# Mutating a nanobody against bacterial single-stranded DNA-binding protein

Target, a bacterial single-stranded DNA-binding protein: MAGINKAILIGYLGADPEIRYTGSGMAVANFRIATTENWTNKNGERETRTEWHRIVAFGKLAEICGEYLHKGKQVYVEGRIQNRTWEDKDGNKRYITEIVATTLKMLGAPPSGGEAKELTVSPDEAIPPEEDDIPF

Starting nanobody (VHH): EVQLLESGGGEVQPGGSLRLSCAASGFTFSDYPMHWYRQAPGKQREWVSTINSRGNTYYAESVKGRFTISRDNAKNTLYLQMSSLRAEDTAVYYCARALFGSSYSIVWGQGTLVTVKP

Folding the sequences together gives this model.
């Protein structure tokens, strides 16, 4: 039986998305979102932990990211977890964990009074392009 | 009918500059992201630059800092200002409009040749 690969995140963008296009014309968006946990430890002190998550989106969803997302925007993201490895020019092995977004909703008050947008792509459309087409 | 016609290609010395133009017709130009691609002989077509309908610009790493994409929505014209040209920039350059919907499609121009002499 196939397993379940799902990540569900609500967080804030740390910077505007980076947008690029493959040779076939597919848009690819990359951005990071922060999630913050707060708790009170056993000594009664408030503690905070912030975790950064790399988000990648493809196709129409990537176009929406480029048009509407900006630093500080709060988003809801569903997607699947993808681990990638590659060697840099010096031969060092690099390891990246990303969330391949399948659903994105913009949350909070929009800057100009726009509405939250939701876009869902099929799992086939969420498949990343060939690594040769991604300079990352 | 959607039509894209590139112009401005030619021969140039290394370090030189060229400005490519793409005349667009048959659609509401200001509503669409517009792209430049290039294809060197024997190579796959590669993305060069994009300007979206909101005016945000994006560049392939190989051309950042040297190429500038722009659009004039009043003239339905897309531009690519190329500077500091190198031999590896030699290619046929294509103007393109991507279309999103139930099936993804892209409209290409005829291309304009840029040759950077060695």
């Amino acid at each position: 039986m196939a397993g379940i690969n799902k990540a569900i995140l609500i967080g804030y963008l740390g910077a505007d998305p980076e947008i690029r296009y493959t040779g076939s014309g597919m848009a690819v968006a990359n951005f990071r979102i922060a999630t913050t946990e707060n708790w009170t430890n056993k000594n009664g002190e408030r503690e905070t932990r912030t975790e950064w998550h790399r988000i990648v989106a493809f196709g129409k969803l990537a176009e929406i990211c480029g048009e509407y997302l900006h630093k500080g925007k709060q988003v809801y993201v569903e997607g699947r977890i993808q681990n990638r490895t590659w060697e840099d020019k010096d031969g060092n092995k690099r390891y990246i964990t990303e969330i391949v977004a399948t659903t994105l909703k913009m949350l909070g008050a929009p800057p100009s009074g726009g509405e939250a947008k939701e876009l869902t792509v099929s799992p086939d459309e969420a498949i990343p392009p060939e690594e040769d087409d991604i300079p990352f | 009918e959607v039509q894209l016609l590139e112009s401005g290609g030619g021969e140039v010395q290394p370090g030189g500059s060229l400005r490519l133009s793409c005349a667009a017709s048959g659609f509401t130009f200001s509503d669409y992201p517009m792209h430049w691609y290039r294809q060197a002989p024997g190579k796959q077509r590669e993305w060069v630059s994009t300007i979206n309908s909101r005016g945000n610009t994006y560049y392939a790493e190989s051309v950042k800092g040297r190429f500038t994409i722009s659009r004039d929505n009043a003239k339905n014209t897309l531009y690519l200002q190329m500077s500091s040209l190198r031999a590896e920039d030699t290619a046929v350059y294509y103007c393109a409009r991507a279309l999103f919907g139930s099936s993804y499609s892209i409209v290409w121009g005829q291309g304009t040749l840029v040759t950077v002499k060695p």

The site spans the target's strand residues I19 to T22 and G25 to A27, the turn between them, and a helix bearing K60, E63, G66, E67 and Y68. Binder H35, W47 and T50 gather around target Y21, while binder Y37 hydrogen-bonds to the backbone of target T22. CDR2 and CDR3 both reach the helix.

Numbering is sequential along each chain and follows no antibody scheme. All structures are models, and the effects on binding are computed from them rather than measured.

## S102->G

Q: What happens when this CDR3 serine loses its side chain?

A: Predicted binding stays about the same. Neither residue makes lasting contact with the target, and although the binder shifts position, it gains no advantage. S102 stays.

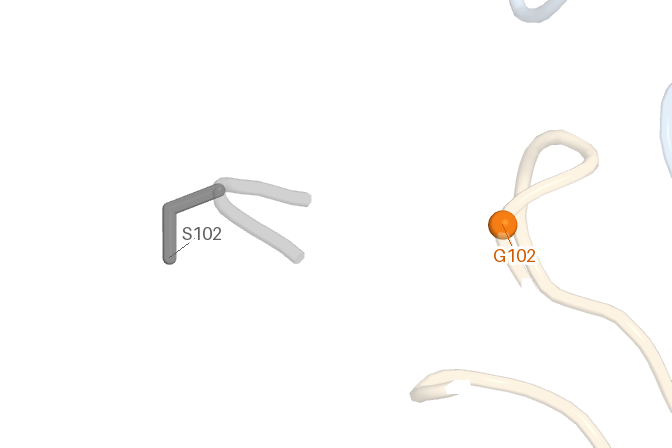
S102->G, with the old binder overlaid on the new pose and no target residue near enough to draw; close-ups show old side chains gray, new ones orange and target residues blue. Here and below, any dashes link polar atoms that lie close in one sampled model; only those that persist from model to model count as bonds in the text.

## Y58->A

Q: How does alanine compare with tyrosine at this CDR2 position?

A: The mutant is expected to be a weaker binder. Y58 rests against target I19, and with alanine the binder cannot be placed reliably. A methyl group is probably too small to cover that hydrophobic residue. Y58 stays.

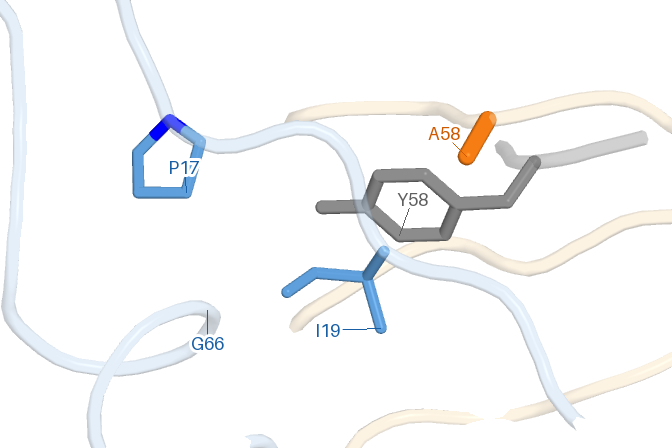
Y58->A beside target P17, I19 and G66.

## Y58->F

Q: What if the same tyrosine loses only its hydroxyl?

A: This is predicted to improve binding. F58 keeps the contact with target I19 and also lies against G66, although binder N56 loses its hydrogen bond to the G66 backbone. The patch seems to prefer a wholly nonpolar ring. This mutant becomes the best design so far.

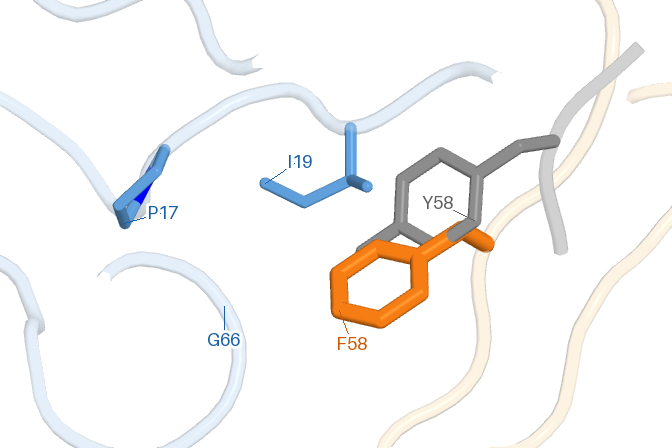
Y58->F beside target P17, I19 and G66.

## R54->I

Q: What does isoleucine do in place of this CDR2 arginine?

A: A much weaker binder is expected. R54 lies along target E67 and Y68 and hydrogen-bonds to the E67 backbone, whereas the mutant has no dependable bound arrangement. Isoleucine branches right beside the backbone, a shape that may fit poorly here. R54 stays.

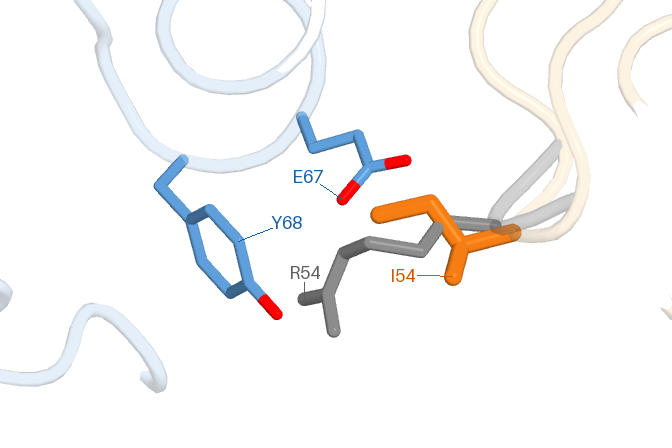
R54->I overlaid on the earlier pose, near target E67 and Y68.

## F58->D

Q: How does aspartate fare at binder position 58?

A: It is predicted to impair binding severely. The ring that covers target I19 and G66 is gone, and no convincing complex emerges. A short, charged side chain is probably costly to bury against this nonpolar patch. F58 stays.

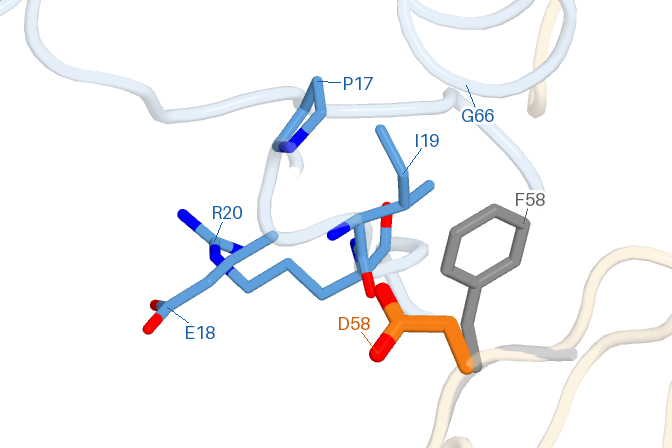
F58->D overlaid on the earlier pose, near target P17, E18, I19, R20 and G66.

## F100->N

Q: What follows from exchanging a CDR3 ring for a small amide?

A: The mutant is expected to be a stronger binder. F100 only grazes target E63, while N100 forms a backbone-to-backbone hydrogen bond with target K60. The backbone of binder G101 also gains a hydrogen bond to E63. Since these bonds use the binder's main chain, asparagine may help by letting the loop settle against the helix. N100 joins F58 in the best design so far.

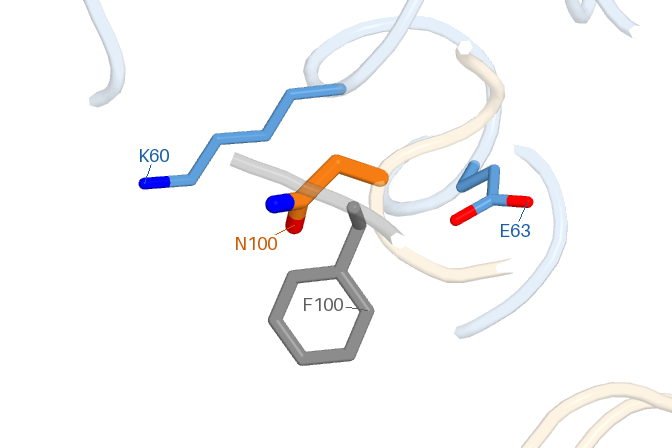
F100->N near target K60 and E63, with the old binder overlaid on the new pose.

## I106->F

Q: What is the effect of an aromatic ring late in CDR3?

A: Binding is predicted to be greatly impaired. I106 brushes target S24 and G25; F106 presses against G25, and the binder moves. Binder N52 gains a hydrogen bond to the target G66 backbone and binder Y104 meets target M26, but binder G101 loses its bond to E63. The ring may force a poorer overall fit despite the added contacts. I106 stays.

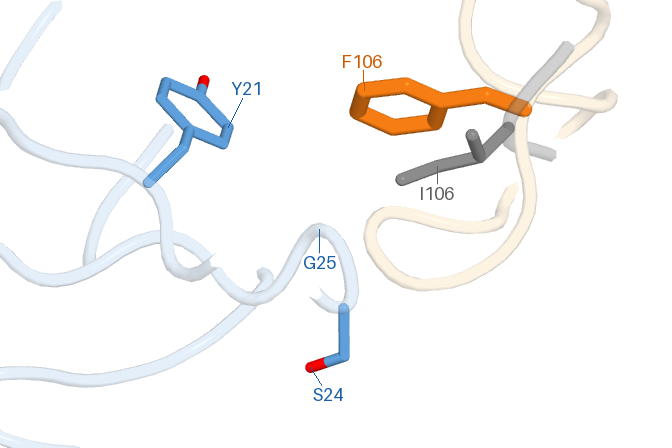
I106->F beside target Y21, S24 and G25.

## F58->Y

Q: With N100 present, what does restoring the hydroxyl at position 58 do?

A: It is expected to give a weaker binder. Y58 still touches target I19 and trades close packing at G66 for a hydrogen bond to its backbone. Meanwhile, binder R54 and G101 lose their hydrogen bonds to target E67 and E63, respectively. Accommodating the hydroxyl apparently costs more than it returns. F58 stays.

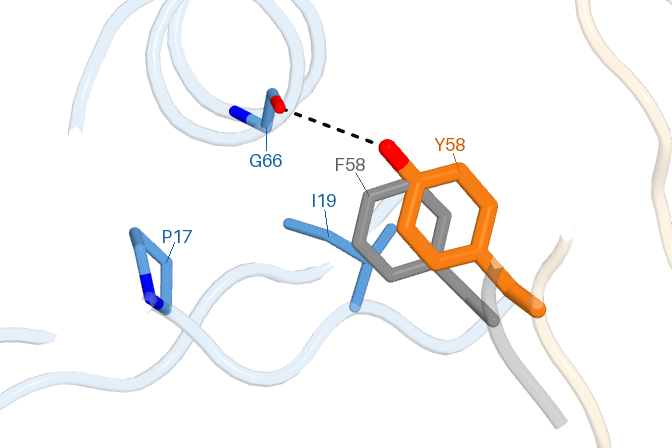
F58->Y beside target P17, I19 and G66.

## G101->V

Q: What happens when this CDR3 glycine gains a side chain?

A: The prediction is a far weaker binder. The G101 backbone hydrogen-bonds to target E63 and to the backbone of target A27; with valine, the binder's placement becomes uncertain. Glycine probably permits a close approach or a backbone bend that valine cannot match. G101 stays.

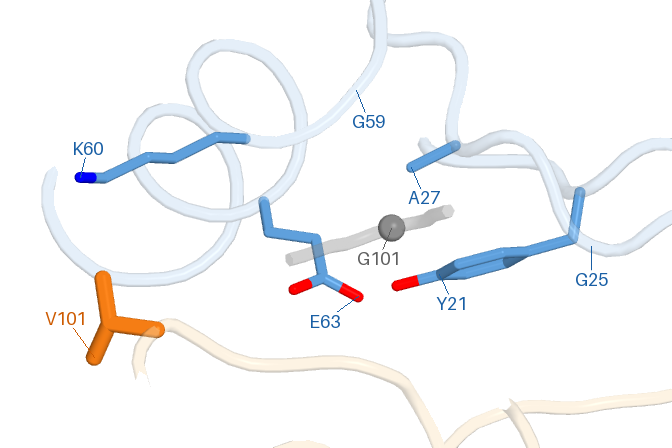
G101->V overlaid on the earlier pose, among target Y21, G25, A27, G59, K60 and E63.

## A98->I

Q: How does a larger aliphatic residue fare early in CDR3?

A: It is predicted to improve binding greatly. A98 has no consistent contact with the target, whereas I98 reaches target Y21 and G25. It likely fills empty space beside the tyrosine ring and buries more nonpolar surface. The best design so far now carries F58, I98 and N100.

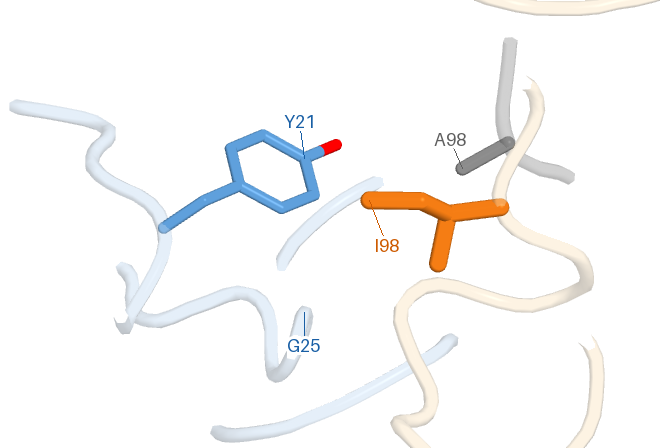
A98->I beside target Y21 and G25.

## N56->H

Q: What does histidine change at this CDR2 position?

A: The mutant is expected to bind about equally well. N56 only skims target G66 and E67. H56 leans on E67 and hydrogen-bonds to the G66 backbone, which also gains a bond from binder N52. The contacts do not explain why no benefit follows. N56 stays.

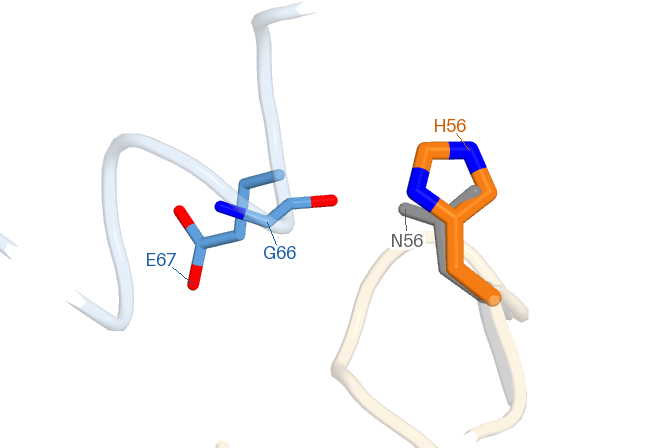
N56->H beside target G66 and E67.

## T50->W

Q: What if this CDR2 threonine becomes tryptophan?

A: The mutation is predicted to impair binding sharply. T50 sits against target Y21, and the mutant yields no trustworthy complex. With binder H35, W47 and I98 also surrounding Y21, there is probably no room for so large a side chain. T50 stays.

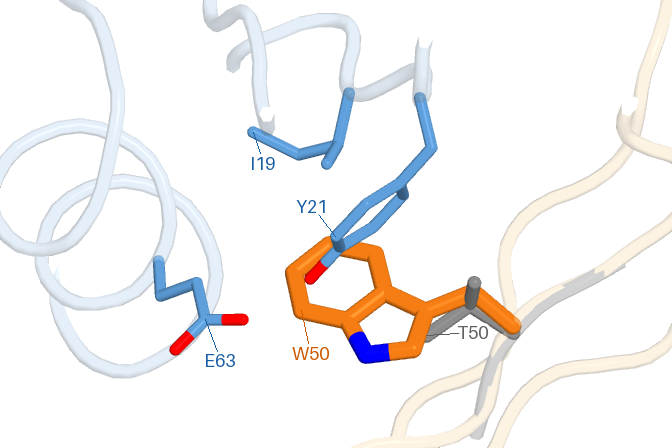
T50->W overlaid on the earlier pose, near target I19, Y21 and E63.

## R54->L

Q: How does leucine compare with arginine at binder position 54?

A: Little change in binding is predicted. L54 keeps the contacts with target E67 and Y68 without arginine's hydrogen bond, so neither that bond nor the charge seems essential. Leucine branches farther out than isoleucine, which may explain their different results, though they are tried in different backgrounds. R54 stays.

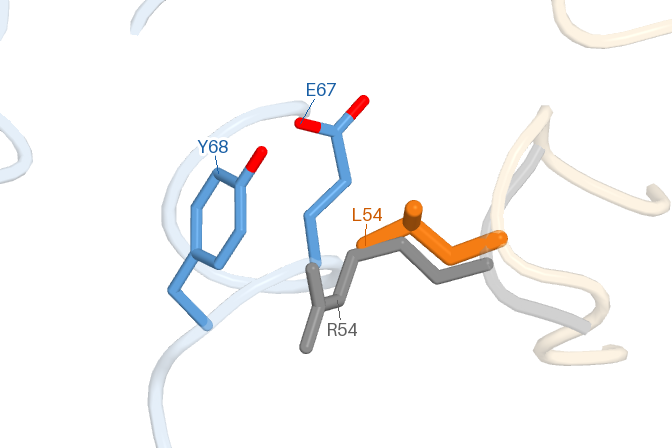
R54->L beside target E67 and Y68.

## I98->P

Q: What does proline do at binder position 98?

A: It is expected to make a much weaker binder. The contacts of position 98 with target Y21 and G25 vanish, and the binder repositions. Binder N100 lets go of target K60, and G101 loses its bond to target A27. New contacts, from binder Y104 to target M26 and G59 and from binder I106 to target G25, do not compensate. Proline probably both vacates the space beside Y21 and distorts the loop. I98 stays.

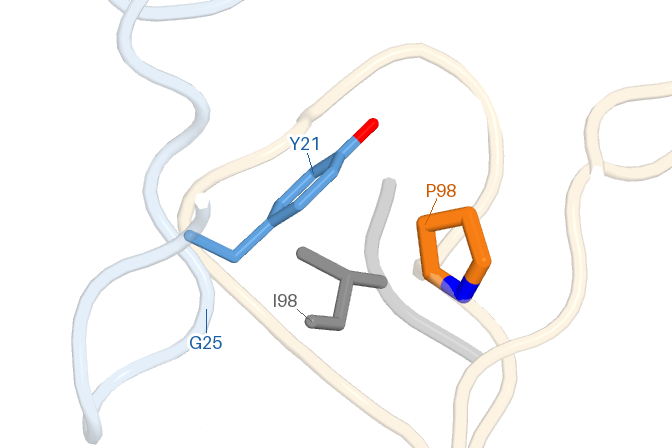
I98->P beside target Y21 and G25.

## T50->Y

Q: How does tyrosine fare at binder position 50?

A: Severely impaired binding is predicted. Threonine nestles against target Y21, but with tyrosine no reliable binding position is found. As with tryptophan, crowding is the likely cause. T50 stays.

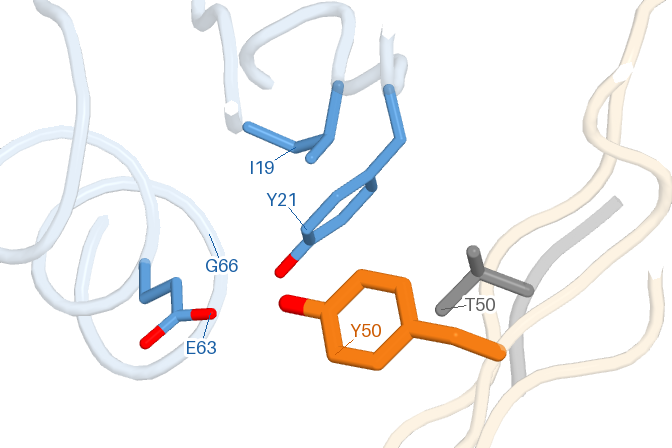
T50->Y beside target I19, Y21, E63 and G66.

## Y58->F/A98->I/F100->N

The best design overall combines these mutations. Its interface is modelled with confidence, and it is expected to be a much stronger binder than the starting nanobody.

Final sequence: EVQLLESGGGEVQPGGSLRLSCAASGFTFSDYPMHWYRQAPGKQREWVSTINSRGNTFYAESVKGRFTISRDNAKNTLYLQMSSLRAEDTAVYYCARILNGSSYSIVWGQGTLVTVKP

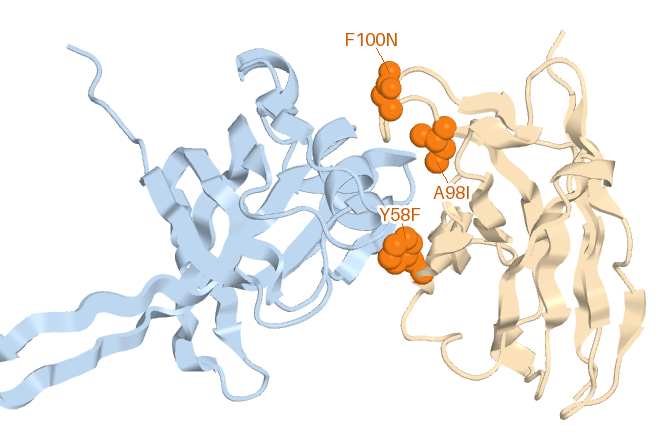
The final complex, with the target pale blue, the binder pale orange and the side chains that differ from the start as orange spheres.

## What this target wants from a binder

The predictions favor a snug enclosure of target Y21, with a compact residue such as threonine at binder position 50 and a larger aliphatic one such as isoleucine at 98. Binder H35, Y37 and W47 also contact this strand, though their preferences are untested. Position 58 does best with a nonpolar ring over target I19 and G66, while either arginine or leucine at 54 can lie along target E67 and Y68.

In CDR3, the predictions favor N100 and G101, whose backbones hydrogen-bond to target K60, A27 and E63. They disfavor large rings at binder position 50, isoleucine at 54, alanine, aspartate or tyrosine at 58, proline at 98, valine at 101 and phenylalanine at 106. An added hydrogen bond alone does not ensure stronger predicted binding.